Redesigning a minibinder against a CYTH domain-containing protein

The target is a CYTH domain-containing protein from Mammaliicoccus.

Target sequence: MGQELEIEFKNMLTLEDYELIKQYYFKQSEPFKQTNYYIDTNNHDIMSQKMALRIREKNHNYEMTLKVPQEVGLLEYNEIVEDIPKQGERLNKQYLPENITEILNKFNIPLNDLRQLGDLTTYRLEKDIGTGLLVLDHSIYLGIEDYELEFEVKDYDKGEIAFNKILNDLNIERNIPNNKVVRFFNADRKRT

Starting minibinder: MSEKVSNAAILAAMIFMETGMELGYYERQLEQYAKYEGFTEEEYEEARSLFLSLYEAWERARR

The two are predicted to dock like this:
Amino acid sequence: MGQELEIEFKNMLTLEDYELIKQYYFKQSEPFKQTNYYIDTNNHDIMSQKMALRIREKNHNYEMTLKVPQEVGLLEYNEIVEDIPKQGERLNKQYLPENITEILNKFNIPLNDLRQLGDLTTYRLEKDIGTGLLVLDHSIYLGIEDYELEFEVKDYDKGEIAFNKILNDLNIERNIPNNKVVRFFNADRKRT
Amino acid sequence: MSEKVSNAAILAAMIFMETGMELGYYERQLEQYAKYEGFTEEEYEEARSLFLSLYEAWERARR
Repeated sequence: MGQELEIEFKNMLTLEDYELIKQYYFKQSEPFKQTNYYIDTNNHDIMSQKMALRIREKNHNYEMTLKVPQEVGLLEYNEIVEDIPKQGERLNKQYLPENITEILNKFNIPLNDLRQLGDLTTYRLEKDIGTGLLVLDHSIYLGIEDYELEFEVKDYDKGEIAFNKILNDLNIERNIPNNKVVRFFNADRKRT
Repeated sequence: MSEKVSNAAILAAMIFMETGMELGYYERQLEQYAKYEGFTEEEYEEARSLFLSLYEAWERARR
């Protein structure tokens, strides 16, 4: 969550449309794998304080992130950790960096009850296509899988035109119930 | 509420916060998961209710 403006278009995909985009934009590329392991108590104590804790595994590295909402924006505390608990397993206190531990204690989070609740595994392909960053995700979570297209741009109007062209060129419908457009503007303190 | 029900709702809410998809999408994914796992109608409604409360709390914090 930086201070930069970010505009993002999203479209959920069928498997057939995922394969069309993969073939057209990513033919010779191999996706990279990223797994987020989510940590809370069975009573959602961290989320009850409007925070989120996870460990991300990517390229054999583990990074723990605590996300803390601010009045404006989101503050992240990121630390390298050595391992992850198995699903259902209690988080060993050795995995908690000092700064994250301090914050969780401030909110009276019962650290001994923290457990890994499950994961989101994503196989991602990315490509800068000139008009923006095209991102193709195959995600697996909650015993199901889905496919999504993301398009990150610097200009909303130009980005929307380009995104619609990507979909139209491959006859992919905008999936309105699953379409999410994320727009950030430097209209407040967060932009400065 | 059973652990399986609460964990499903919590996990769905965490994935929502990470990916930022629209609320309706994750509500549908939770429903599909509930069917796959054989949740009773009561179990699904409990999970859905918890998921929505976590979503609303998170949305207020982001604003």

All the structures and binding outcomes that follow come from computation, and none has been measured.

1. We change I to T at position 10, in the binder's first helix, and E to K at position 37, in its second. Computed binding goes up. I10 lies against the target's H44 and L117; the smaller, more polar T10 keeps both and adds D40 and M47. Nearby, the binder's S6 and N7 gain hydrogen bonds to the target's H44 and N42, so threonine may let this end of the helix settle. Position 37 has no lasting target contact either way, though we cannot separate the two changes. Both go into the incumbent, our best design so far.

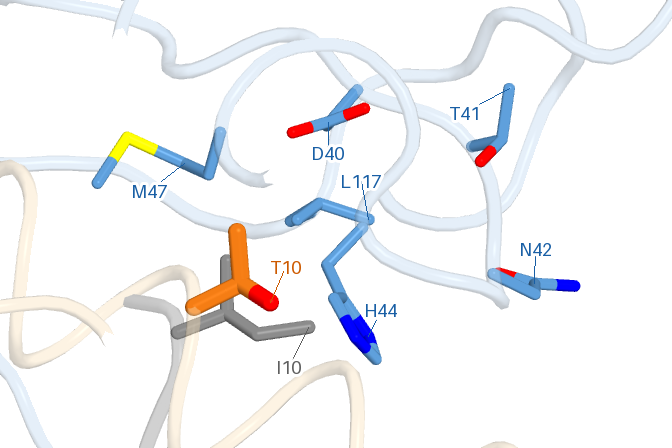
I to T at position 10 near the target's D40, H44, M47 and L117, with the old side chain gray, the new one orange and target residues blue. In every panel, a dashed line is a polar contact in that particular model; the discussion ignores those that don't recur across predictions.

2. Changing R to W at position 62, at the end of the third helix, is predicted to impair binding. The arginine rests on the target's P69. Tryptophan keeps that, reaches K67 and L74, and hydrogen-bonds to the backbone of K50. But the binder's W58 loses the target's L74, and its N7 lies less snugly against N42. The new ring may be competing with W58 for the same surface. We keep the incumbent.

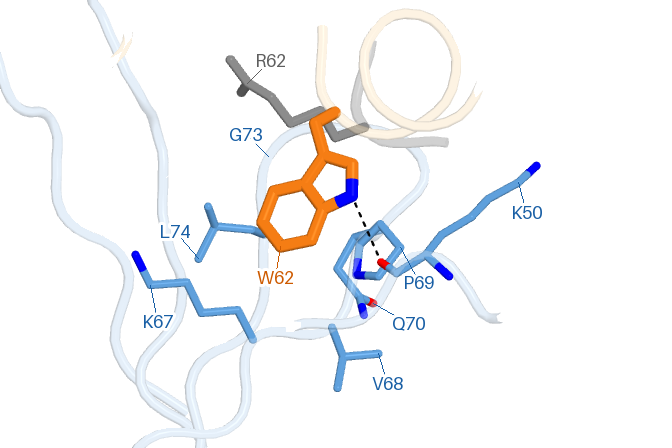
R to W at position 62, beside the target's K50, K67, P69 and L74.

3. Next come I to Q at position 15 and M to G at position 17, both in the first helix. Computed binding drops sharply, and the binder has no reliable placement. In the incumbent, I15 nestles among the target's Y38, L120, Y141 and L142, while M17 touches M47. Glutamine brings a polar amide to a greasy patch, and glycine removes a side chain and tends to loosen a helix. Either could be responsible, and neither stays.

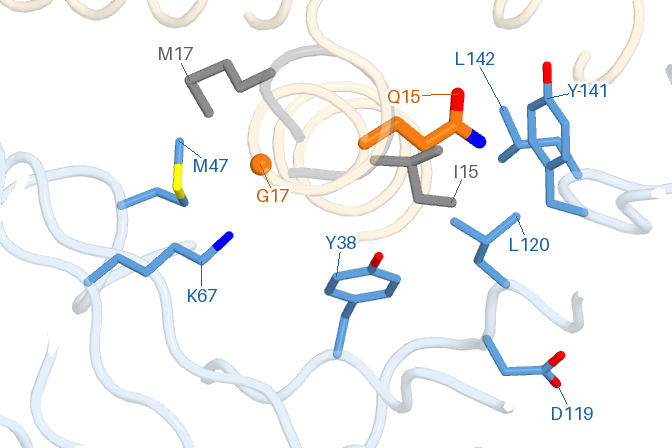
I to Q at position 15 and M to G at position 17, laid onto the earlier design's pose, with the target's Y38, M47, L120, Y141 and L142.

4. Still in the first helix, we change N to S at position 7 and M to F at position 14. The pair is predicted to impair binding severely, leaving no dependable model of the complex. N7 hydrogen-bonds to the target's N42 and touches L117, and serine may be too short for that. M14 fits against the target's Y38, M47 and A52, where a rigid ring may be too bulky. The incumbent stands.

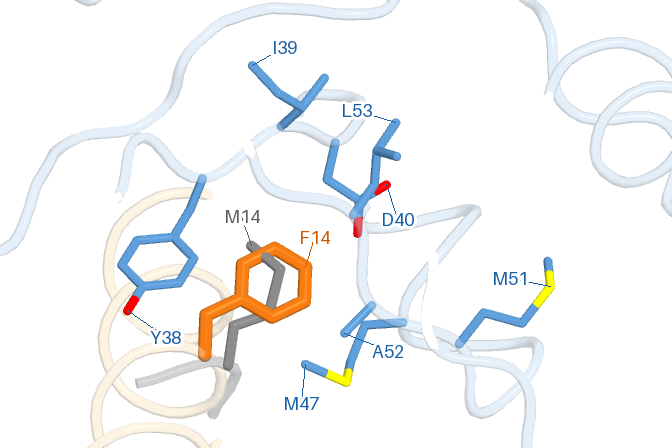
M to F at position 14, among the target's Y38, D40, M47 and A52.

5. This design changes E to D at position 18, in the first helix, and L to F at position 54, in the third. It is predicted to improve binding. E18 forms salt bridges with the target's R54, R56 and K67 and a hydrogen bond with N36. The shorter D18 gives up R56, keeps the rest, and now lies against Y38 and hydrogen-bonds to it. Meanwhile the binder's F54 spans the target's H44 and M47, where leucine reaches only M47. A closer-fitting acid and a broader hydrophobic face could both help, and both join the incumbent.

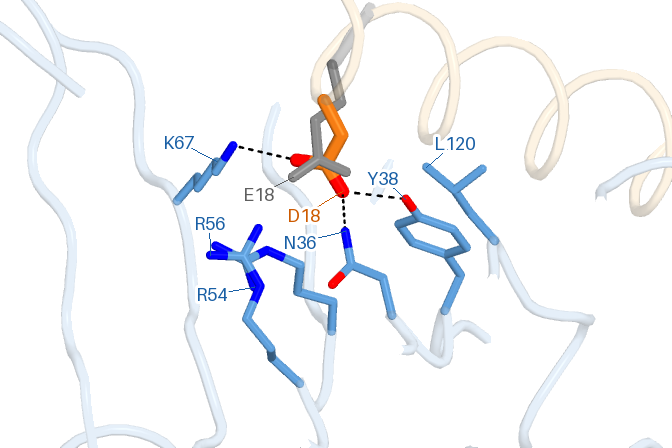
E to D at position 18, with the target's N36, Y38, R54, R56 and K67.

6. With E to M at position 59, in the third helix, computed binding is essentially unchanged. Neither side chain holds a contact with the target, which probably explains why trading a charge for a hydrophobic group matters so little. The glutamate stays.

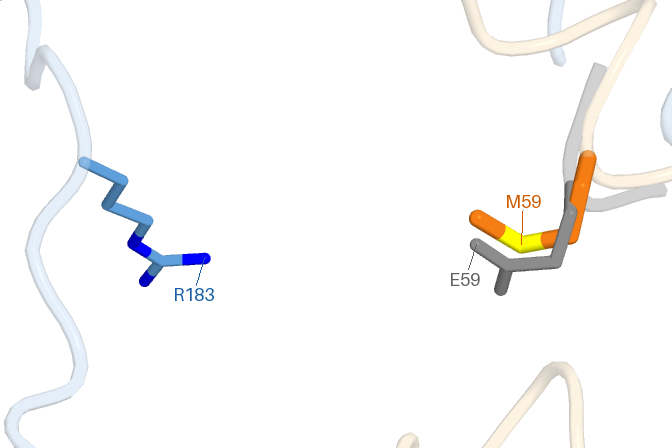
E to M at position 59, shown with the target's R183.

7. We try S to T at position 6 and M to I at position 14, both in the first helix. Computed binding falls steeply, and where the binder sits becomes uncertain. S6 hydrogen-bonds to the backbone of the target's N42 and H44, and to the H44 side chain. M14 lies along the target's Y38, D40 and M47. Both replacements branch right beside the backbone, which could crowd a close fit at either site. We discard the pair.

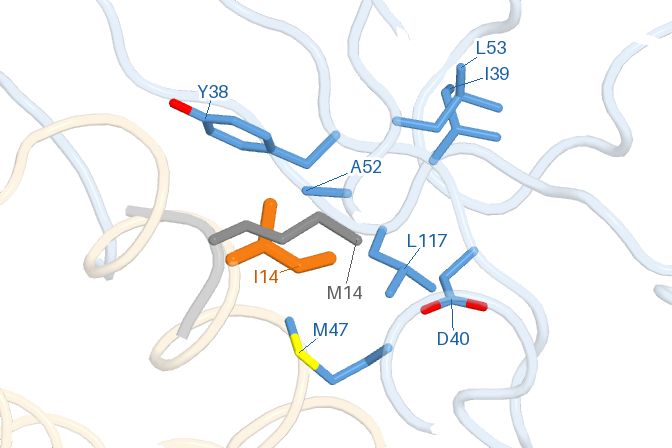
M to I at position 14, near the target's Y38, D40, M47 and A52.

8. Now we change M to L at position 14 alone, and computed binding holds about level. Leucine keeps the target's Y38 and M47 and trades D40 for A52, while the binder's W58 loses touch with K67. This hydrophobic site appears to accept another aliphatic side chain of similar size. That does not convict phenylalanine or isoleucine, since each came with a second change. The incumbent keeps methionine.

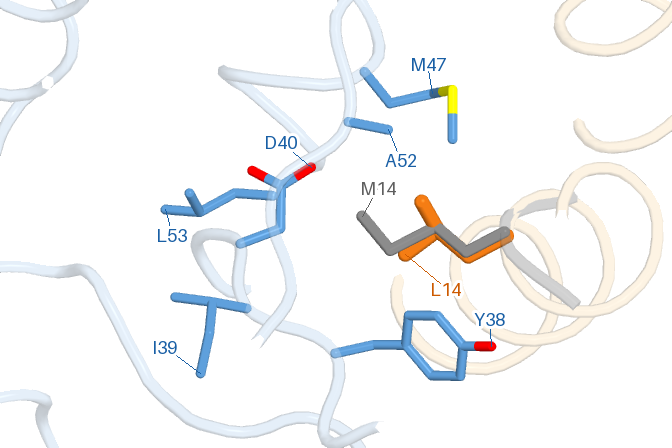
M to L at position 14, against the target's Y38, M47 and A52.

9. Here we combine D to E at position 18, E to R at position 22, in the loop after the first helix, and Y to F at position 25, in the second helix. The predicted damage to binding is large, and no trustworthy arrangement emerges. Lengthening D18 may disturb its fit against the target's Y38. E22 only grazes the target's P177, N178 and K180, but arginine would put a positive charge near that lysine. Phenylalanine lacks the hydroxyl with which Y25 bonds to the target's Y141 and D146. We cannot apportion the loss, and keep none of them.

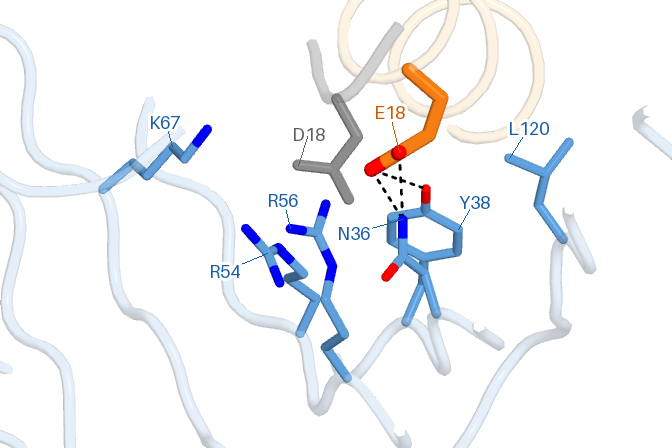
D to E at position 18, beside the target's N36, Y38, R54 and K67.

10. This design takes S to T at position 6, T to I at position 10 and D to E at position 18, all along the first helix. Computed binding goes far down, with no credible placement on the target. Each change enlarges a side chain at the interface: S6 at the target's N42 and H44, T10 at D40, M47 and L117, and D18 at Y38, R54 and K67. Together they may keep the helix from seating. The incumbent remains.

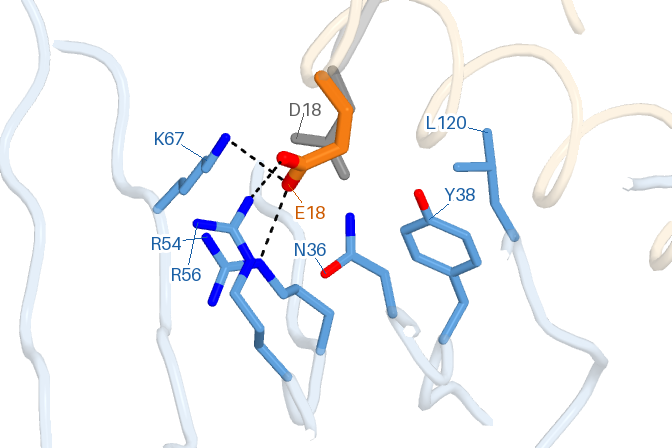
D to E at position 18, with the target's N36, Y38, R54, R56 and K67 around it.

11. Changing A to M at position 13, in the first helix, is predicted to improve binding. Alanine scarcely reaches the target's M47, whereas methionine lies against it. The binder's M17 lets go of M47, but its W58 picks that residue up, and its Y26 gains the target's Y141. The longer hydrophobic side chain plausibly fills spare room around M47. This becomes the incumbent.

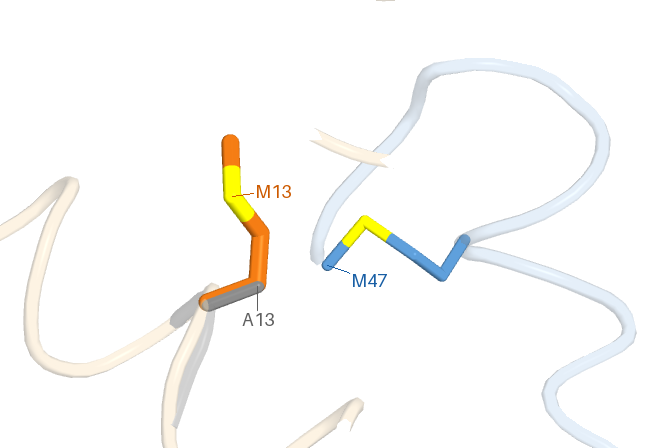
A to M at position 13, next to the target's M47.

12. We now make T to I at position 10 on its own. Computed binding declines heavily. Isoleucine keeps the target's L117 but exchanges D40 and M47 for H44. The binder's M17 regains M47, yet its S6 loses its hydrogen bonds to the target's H44, and its N7 loses the one to N42. These are the polar links that arrive with threonine in design 1, so the bulkier residue probably holds this end of the helix out of position. Threonine stays.

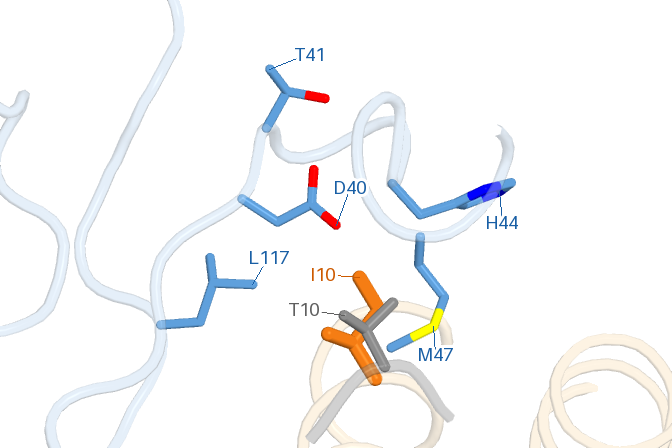
T to I at position 10, among the target's D40, H44, M47 and L117.

13. We change E to D at position 3 and N to Q at position 7, in the first helix, and Q to P at position 29, in the second. The combination is predicted to impair binding greatly, and the binder shifts on the target. D3 loses the hydrogen bond that E3 makes to the target's N42; Q7 keeps its own but leaves L117. P29 still touches the target's Y141, without glutamine's hydrogen bond to it or contact with I144. The binder's R28 and Q32 find D146 and I144, but its L11, M17 and T19 lose contacts. Proline may distort the helix, though it is not tested alone. We keep the incumbent.

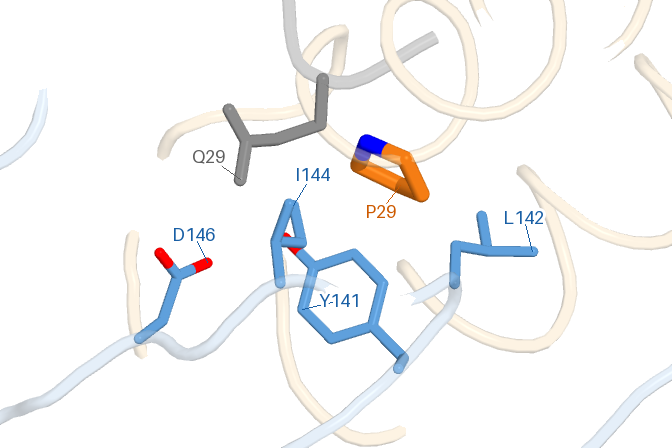
Q to P at position 29, near the target's Y141, L142, I144 and D146.

14. With D to E at position 18 and Y to F at position 25, computed binding goes down. E18 regains the salt bridge to the target's R56 but loses hold of Y38. F25 still rests on the target's M12 but cannot hydrogen-bond to D146, and the binder's Y26 slips off Y141. The added salt bridge apparently does not repay these losses. Design 9 fares worse still, hinting that its arginine at position 22 is a further burden, although the incumbent has changed since. Neither change is kept.

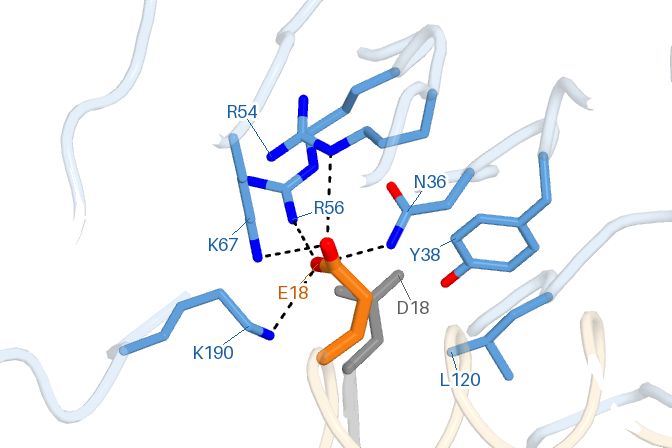
D to E at position 18, facing the target's N36, Y38, R54, R56 and K67.

15. We change M to R at position 21, in the loop after the first helix, along with Q to V at position 32 and Y to L at position 36, in the second helix. Computed binding goes up. Arginine keeps methionine's contacts with the target's M12 and E148 and adds salt bridges to D146 and E148, while the binder's neighboring G20 gains a backbone hydrogen bond to K10. V32 settles against the target's I144, which glutamine only brushes. Position 36 remains marginal, near the target's G143. Charge pairing and hydrophobic contact may both contribute, and all three changes are carried forward.

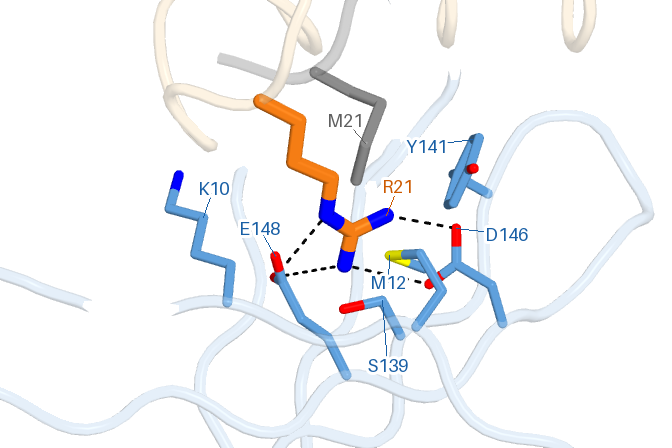
M to R at position 21, with the target's K10, M12, D146 and E148.

Design 15 is the best overall, with a confidently modelled interface and predicted binding far better than at the start.

Final minibinder: MSEKVSNAATLAMMIFMDTGRELGYYERQLEVYAKLKGFTEEEYEEARSLFLSFYEAWERARR

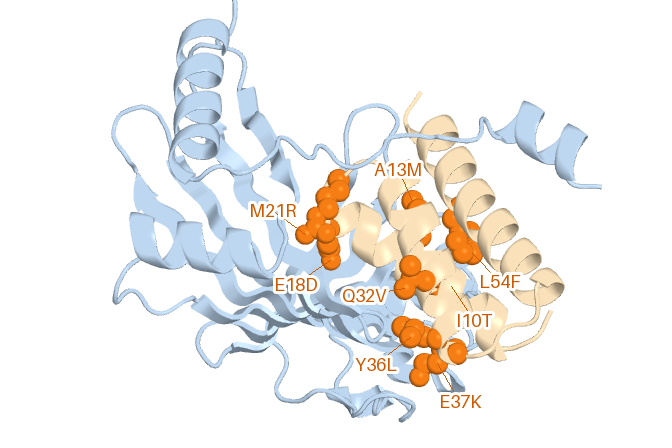
The whole final complex, with the target pale blue, the binder pale orange and side chains that differ from the start as orange spheres.

So what does this target want? The predictions favor a first helix that is polar at its start and hydrophobic in its middle. The binder's S6 and N7 hydrogen-bond around the target's N42 and H44, apparently helped by threonine at position 10. Binder positions 11, 13, 14 and 15 cover the target's Y38, M47 and nearby leucines, with methionine preferred to alanine at 13, and methionine or leucine serving at 14.

Beyond that stretch, the favored designs match charges: aspartate at binder position 18 for the target's R54 and K67, and arginine at 21 for its D146 and E148, with the hydroxyl of the binder's Y25 also reaching D146. The binder's Q29, V32 and Y33 line the target's Y141, L142 and I144, while its aromatic F54 and W58 flank the target's M47. Most of these preferences rest on contacts or grouped changes.

The clearest things to avoid are isoleucine at position 10 and tryptophan at 62. On evidence from combinations only, the predictions also discourage enlarging S6 or D18, resizing N7, placing phenylalanine or isoleucine at 14, making 15 polar, reversing the charge at 22, removing the hydroxyl at 25, and putting glycine or proline into the contacting helices.